Side-chain replacements in a nanobody against a LexA family protein

A serine in a loop, paired with a nearby lysine, is the landmark of this site on a LexA family protein from Mitsuokella. In this family, such a pair catalyses self-cleavage. All structures and binding outcomes described here are computed, and none has been measured.

Target sequence: MISGKFFALRVCGHSMEPRIQEGDVVIVRRQNYVENGEIAIVLIDGEEATAKEVKESADGITLIGHNTAVYTPHFYSAQEVKNLPVQIIGRVVQSIRKF

Starting nanobody: QVQLQESGGGLVQAGGSLRLSCAASGTIFDLKILGWYRQAPGKERELVASITGIGNTYYADSVKGRFTISRDNAKNTVYLQMNSLKPEDTAVYYCAVGELVVTDGRKLMKYWGQGTQVTVSS

Here is the predicted structure of the unmutated complex.
Amino acid sequence: MISGKFFALRVCGHSMEPRIQEGDVVIVRRQNYVENGEIAIVLIDGEEATAKEVKESADGITLIGHNTAVYTPHFYSAQEVKNLPVQIIGRVVQSIRKF
Amino acid sequence: QVQLQESGGGLVQAGGSLRLSCAASGTIFDLKILGWYRQAPGKERELVASITGIGNTYYADSVKGRFTISRDNAKNTVYLQMNSLKPEDTAVYYCAVGELVVTDGRKLMKYWGQGTQVTVSS
Repeated sequence: MISGKFFALRVCGHSMEPRIQEGDVVIVRRQNYVENGEIAIVLIDGEEATAKEVKESADGITLIGHNTAVYTPHFYSAQEVKNLPVQIIGRVVQSIRKF
Repeated sequence: QVQLQESGGGLVQAGGSLRLSCAASGTIFDLKILGWYRQAPGKERELVASITGIGNTYYADSVKGRFTISRDNAKNTVYLQMNSLKPEDTAVYYCAVGELVVTDGRKLMKYWGQGTQVTVSS
């Protein structure tokens, strides 16, 4: 669903558990940046989409999953960010879970 | 359940242009990712360009500034405009579509066309 500044994505994965679980719907604000500690939707290599906490520096970005059992923080150099690419396509502002 | 059909390939001289089309036989949702891949003889298939339903685009470095991906939602069609073609662009070009969903690194492309040949002569 796309609604002006926002869109909704289904979650198929475990790397942000327990806070974001498989089957959740995340509400995402369309923007190409986040502040450190915020959760972004990141498009990697033009064809993979993931939700991760982002830490940016002059040297690159680090993607951090909240489920350390299945995801180890991954650093992408500034060159990789440009060349893969690694693109922030929005900021997660809400998750919705139905029981 | 989505079938894809590429067209617009052919033989062209270096420096020339071609426009590839990919018609989809099903509804393309706003939360789709659509892409063009190519495979040259003896090489692995590579992503050339992609576009999401929310407007994010990607281009391989080898085609930036020369190729443009676009889509027409009313016609369920994605296009690849290829300008300033070089012999190294010779390949079979494939259209692909997938759903934009959050995953743990799984690729999004689910449906693939059968390919169209592009040959660039020197």

Numbering is sequential along each chain and follows no antibody scheme. Replaced residues belong to the binder, and their contact partners to the target. Each design is built on and compared with the template, the best design so far.

1. V101Y and L108D alter CDR3, where Val101 rests on target Arg10 and Leu108 lies against Glu47 and Glu48, pairing backbones with Glu47. Together they yield a looser predicted binder. Tyr101 meets Cys12 instead, Asp108 has no lasting contact, and binder Glu99 loses its salt bridge to Arg10. An aspartate may be repelled by the target's glutamates.

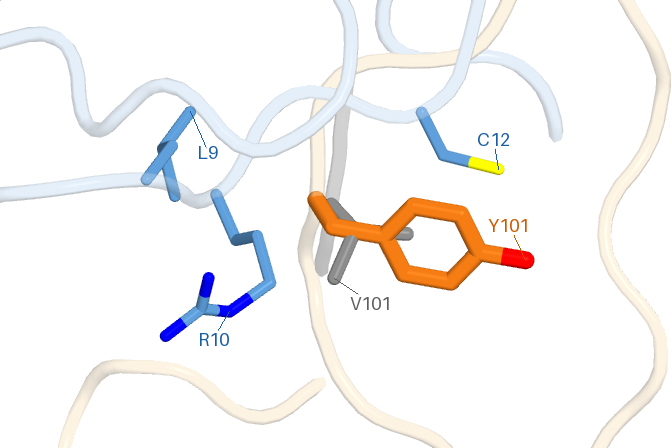
V101Y near target Leu9, Arg10 and Cys12, with the old side chain gray, the new one orange and target residues blue. Each close-up shows one of several predicted models, with close polar atoms joined by dashes; the text counts only contacts that most of the models share.

2. L100V shortens a CDR3 residue touching target Leu9. D104S removes a carboxylate that hydrogen-bonds to the His14–Ser15 loop and forms a salt bridge with Lys52. The modelled interface becomes much weaker. No reliable pose emerges, so the loss of charge beside Lys52 is only a plausible cause.

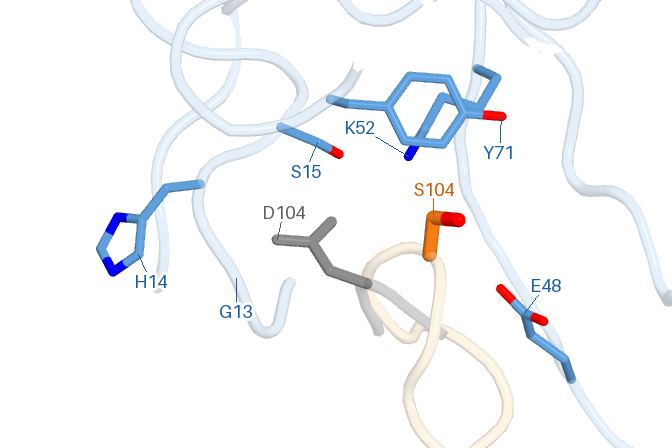
D104S with target Gly13, His14, Ser15, Glu48, Lys52 and Tyr71.

3. Here I33V and M109V are examined. Ile33 in CDR1 grazes target Leu43 and Gly46, while Met109 in CDR3 has no regular partner. Predicted binding is diminished. Neither valine holds a contact, and binder Leu31 and Ile54 leave target Ile2, perhaps because the replaced residues help shape the loops.

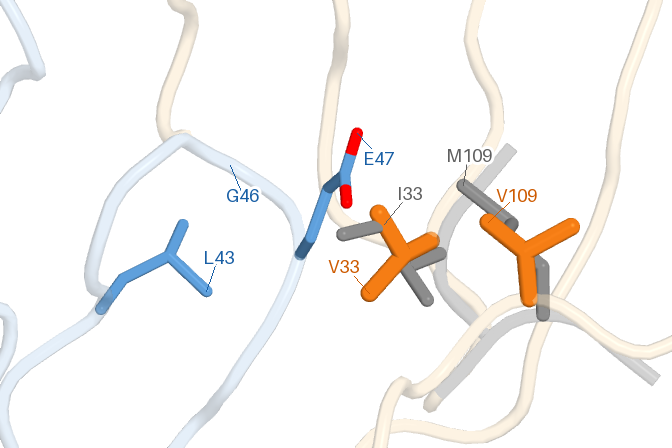
I33V and M109V with target Leu43, Gly46 and Glu47.

4. L108Y enlarges the leucine beside target Glu47 and Glu48, and M109Q makes its noncontacting neighbour polar. From what the model says, the pair likely diminishes binding greatly. Tyr108 touches Cys12 and gives up the backbone bond to Glu47, while Gln109 finds no partner. A new salt bridge from binder Lys110 to Glu47 apparently cannot compensate.

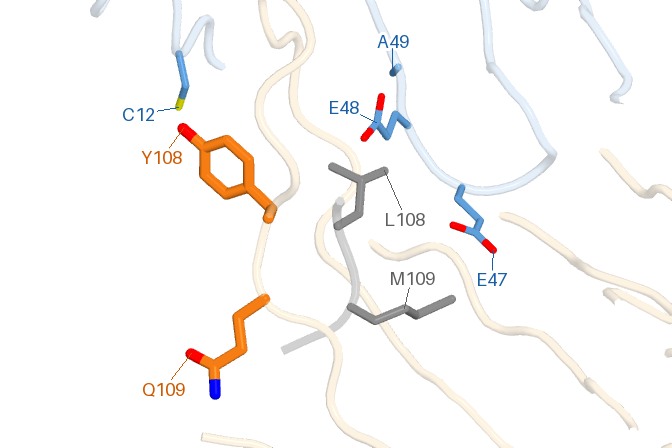
L108Y and M109Q with target Cys12, Glu47, Glu48 and Ala49.

5. L31V trims a CDR1 residue touching target Met1, Ile2 and Leu9, and N56D charges a CDR2 residue resting on Ile89. This variant is predicted to bind more tightly and becomes the template. Val31 keeps only Leu9, while Asp56 retains Ile89 and adds a salt bridge to Arg30. That charge pair is the likelier source of the gain, although neither replacement is tested alone.

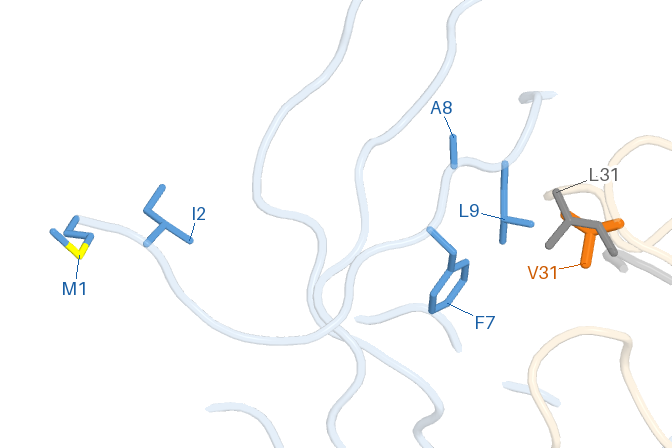
L31V with target Met1, Ile2, Phe7, Ala8 and Leu9.

6. D56V and K107N remove the charges that pair with target Arg30 and Glu47, respectively. The computed outcome is a loss of binding. Val56 still touches Ile89, and Asn107 takes over the backbone bond to Glu47 from binder Leu108. Both of the replaced residues' salt bridges vanish, which probably explains the decline.

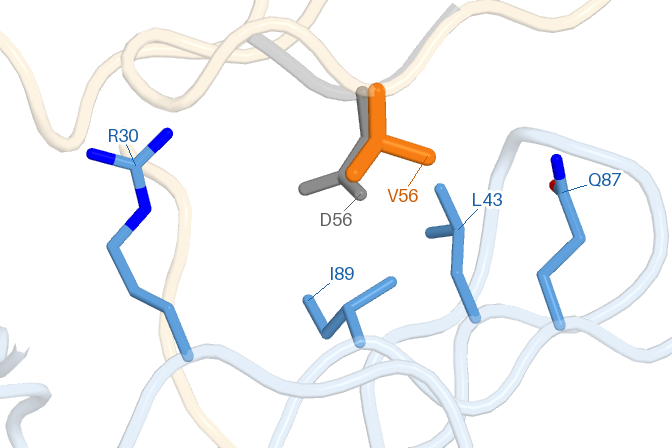
D56V with target Arg30, Leu43, Gln87 and Ile89.

7. T57Q changes a CDR2 residue whose backbone bonds to target Gln87. V102T adds a hydroxyl where the CDR3 valine touches Leu9, Val11, Thr50 and Ala51 and pairs backbones with Arg10 and Cys12. They yield a tighter predicted binder, the next template. Both positions keep their backbone bonds, though Thr102 loses Val11. Binder Leu108 reaches Ala49 and Asp104 regains its salt bridge to Lys52, so CDR3 may sit slightly better.

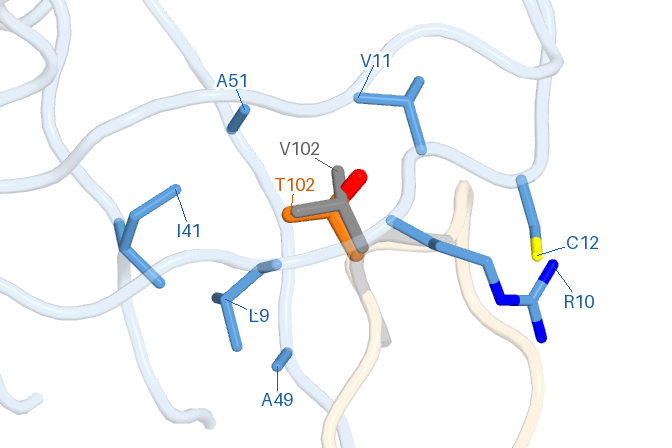
V102T with target Leu9, Arg10, Val11, Cys12, Ile41, Ala49 and Ala51.

8. G55M and R106D replace peripheral residues: Gly55 in CDR2 brushes target Arg30, and Arg106 in CDR3 brushes Cys12, Glu47 and Glu48. The interface is expected to become far weaker, and the model cannot place the binder with confidence. Methionine may strain a turn suited to glycine, or aspartate may repel the glutamates.

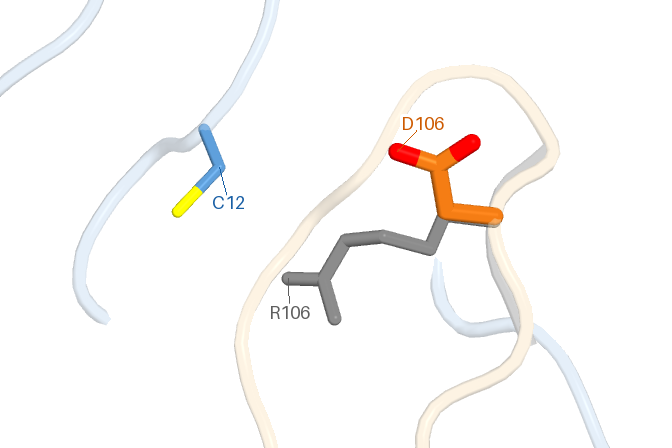
R106D beside target Cys12.

9. Y58L removes the CDR2 ring lying on target Asp45, Gly46 and Pro85, and D104S again removes the partner of Lys52. Predicted binding is sharply diminished, with no dependable pose. The second design shares both D104S and this result, which casts suspicion on that replacement without isolating it.

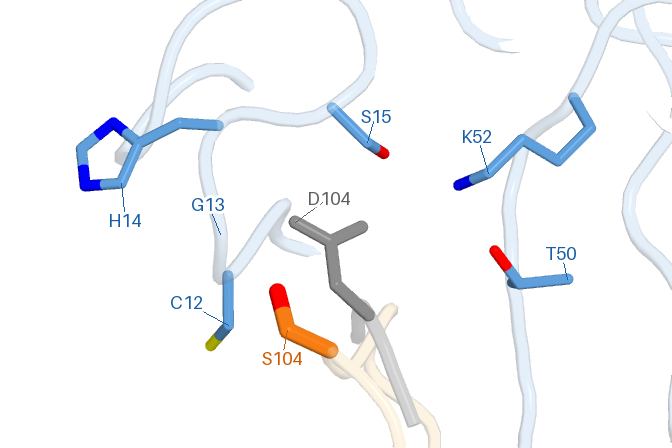
D104S with target Cys12, Gly13, His14, Ser15, Thr50 and Lys52.

10. E99D shortens the CDR3 acid paired with target Arg10, while R106H replaces the arginine skirting Cys12, Glu47 and Glu48. The model indicates a large drop in binding. His106 remains marginal and Asp99 makes no stable contact, suggesting that the salt bridge needs the reach of glutamate.

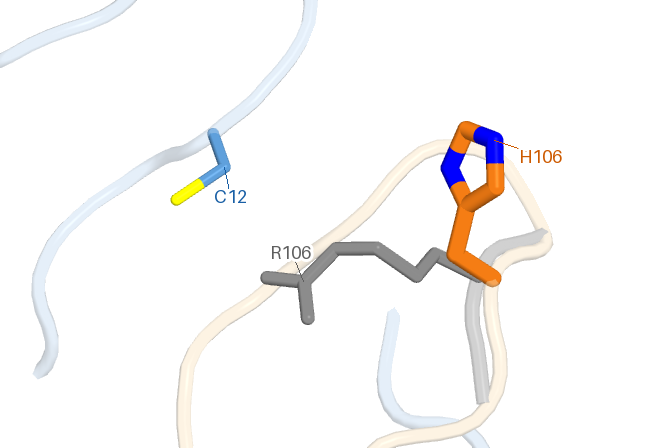
R106H beside target Cys12.

11. G55V adds bulk to the glycine near target Arg30. D56Y replaces the aspartate that pairs with Arg30 and touches Leu43 and Ile89. The variant is predicted to bind far more loosely. Tyr56 keeps the hydrophobic contacts and hydrogen-bonds to Gln87, while Val55 has no steady partner. The missing salt bridge or a strained turn could be responsible.

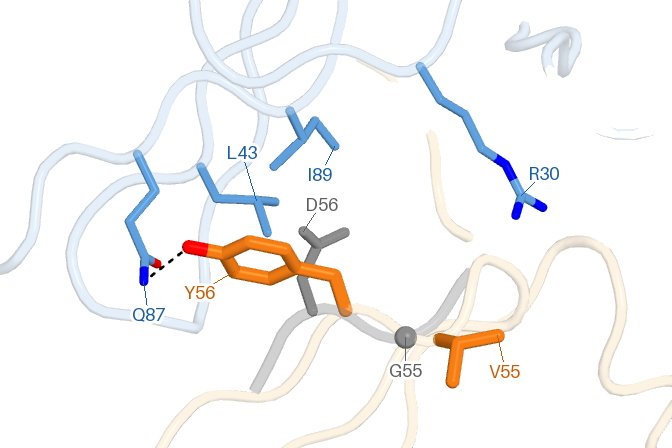
D56Y and G55V with target Arg30, Leu43, Gln87 and Ile89.

12. D56S shrinks the partner of target Arg30, and L108F enlarges the leucine lying along Glu47, Glu48 and Ala49. The modelled outcome is a large loss of binding. Phe108 keeps those contacts and adds Leu43, but Ser56 only skims Leu43 and Ile89. Added packing seems not to offset the lost charge pair, and the ring itself may disturb the fit.

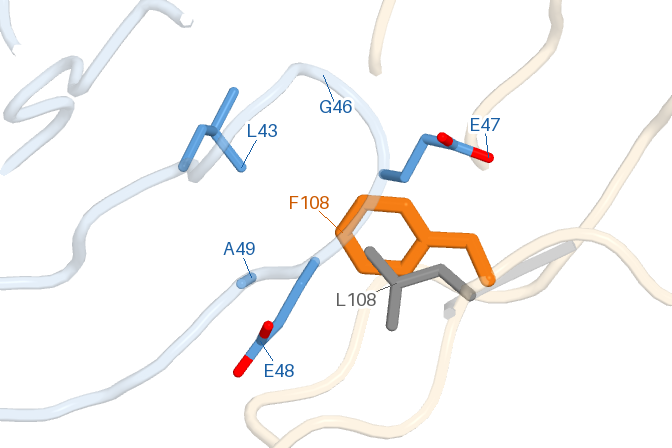
L108F with target Leu43, Gly46, Glu47, Glu48 and Ala49.

13. D56N and T102V restore starting residues, replacing the partner of target Arg30 and the threonine against Leu9, Thr50 and Ala51. They yield a much looser predicted binder. Val102 recovers Val11, whereas Asn56 keeps only Ile89. Since Val31 and Gln57 remain, the template's advantage probably depends on Asp56, Thr102 or both.

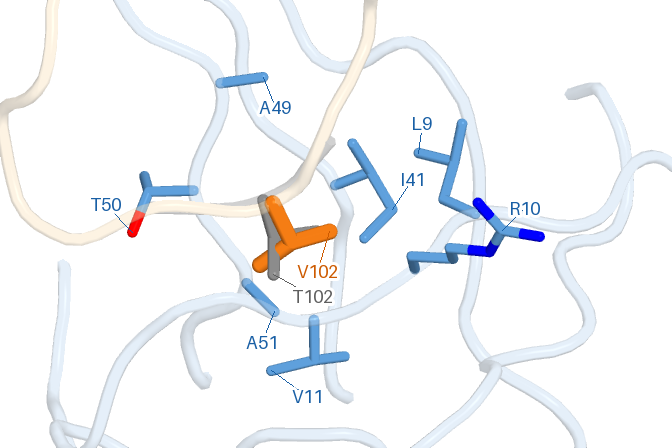
T102V with target Leu9, Arg10, Val11, Ile41, Ala49, Thr50 and Ala51.

14. L100F and D104Y put rings in place of the leucine on target Leu9 and the aspartate bonded to Ser15 and Lys52. The computed interface becomes much weaker. Phe100 extends to Ala49 and Ile89, and Tyr104 reaches Val70 and Tyr71. The aspartate's polar network disappears, however, and broader contact appears a poor substitute.

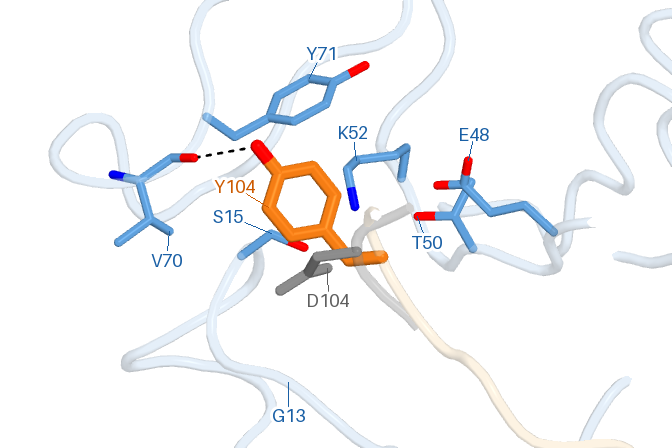
D104Y with target Gly13, Ser15, Glu48, Thr50, Lys52, Val70 and Tyr71.

15. Next come I54S and Y58E in CDR2, where Ile54 lies against target Phe7 and Arg30, and Tyr58 covers Asp45, Gly46 and Pro85. Predicted binding is greatly diminished, and no convincing pose results. Both replacements remove nonpolar surface, and Glu58 may also repel Asp45.

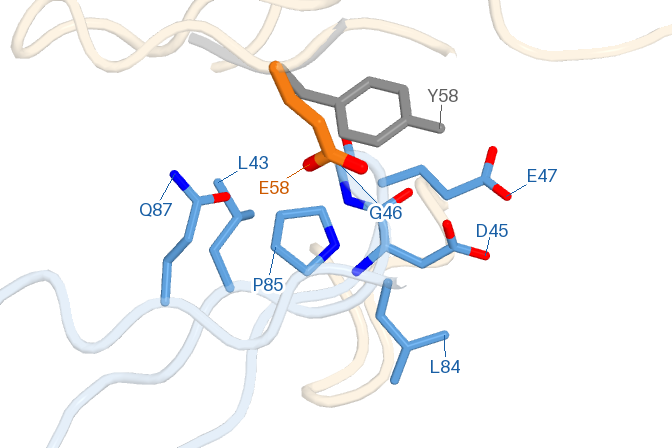
Y58E laid onto the template's pose, with target Leu43, Asp45, Gly46, Glu47, Leu84, Pro85 and Gln87.

16. Y58K replaces the same ring, and T103L replaces a CDR3 threonine hydrogen-bonded to target Ala49 and Thr50. According to the model, binding likely falls steeply. Lys58 forms a salt bridge with Asp45 but loses Pro85. Leu103 trades the threonine's bonds for contacts around Cys12, Ser15 and Lys52, suggesting that the loop is displaced.

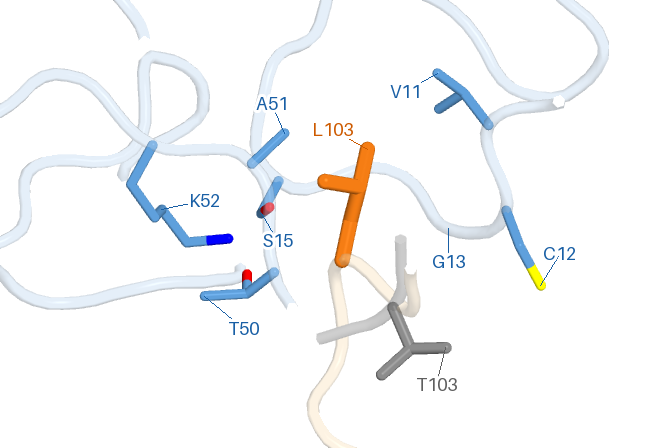
T103L with target Val11, Cys12, Gly13, Ser15, Thr50, Ala51 and Lys52.

17. T52S trims a CDR2 residue that just reaches target Leu43, and V101T adds a hydroxyl where valine meets Arg10 and Cys12. The variant is expected to bind far more loosely. With no trustworthy pose, the contacts cannot explain why such modest replacements cost so much.

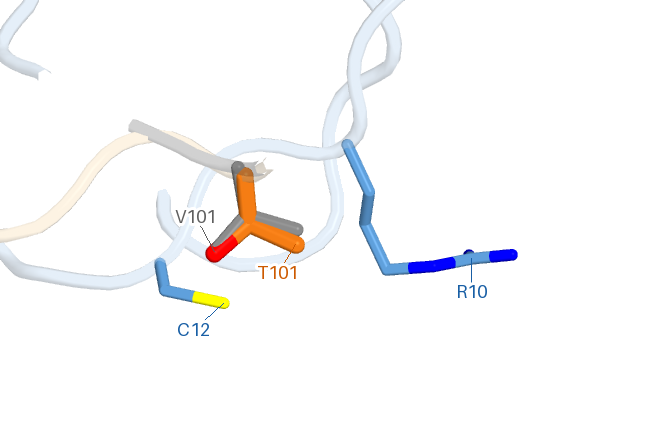
V101T with target Arg10 and Cys12.

The best design overall is the seventh, which carries L31V, N56D, T57Q and V102T. It has a confidently modelled interface and is predicted to bind far better than the starting nanobody.

Final sequence: QVQLQESGGGLVQAGGSLRLSCAASGTIFDVKILGWYRQAPGKERELVASITGIGDQYYADSVKGRFTISRDNAKNTVYLQMNSLKPEDTAVYYCAVGELVTTDGRKLMKYWGQGTQVTVSS

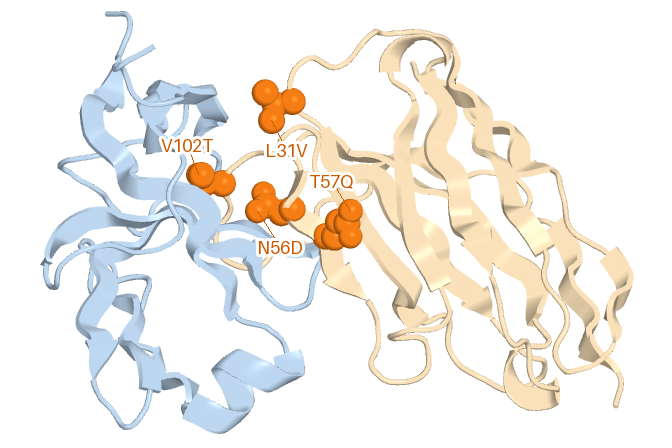
The final complex, with the target pale blue, the binder pale orange and side chains that differ from the start as orange spheres.

Because replacements come in pairs, the preferences of individual positions remain inferences. The predictions favor a CDR3 that pairs backbones with target Arg10, Cys12, Glu47 and Ala49, with compact threonines at 102 and 103 and leucines at 100 and 108. Around this core they favor complementary charges: binder Asp56 for target Arg30, Glu99 for Arg10, Asp104 for Lys52 and the Ser15 loop, and Lys107 for Glu47. In CDR2 they favor glycine at 55, with Ile54 and Tyr58 covering target Phe7 and Pro85, respectively. They weigh against neutralizing or shortening the charged side chains, placing acids near the target's Asp45, Glu47 and Glu48, and adding aromatic bulk to CDR3, even where it makes new contacts.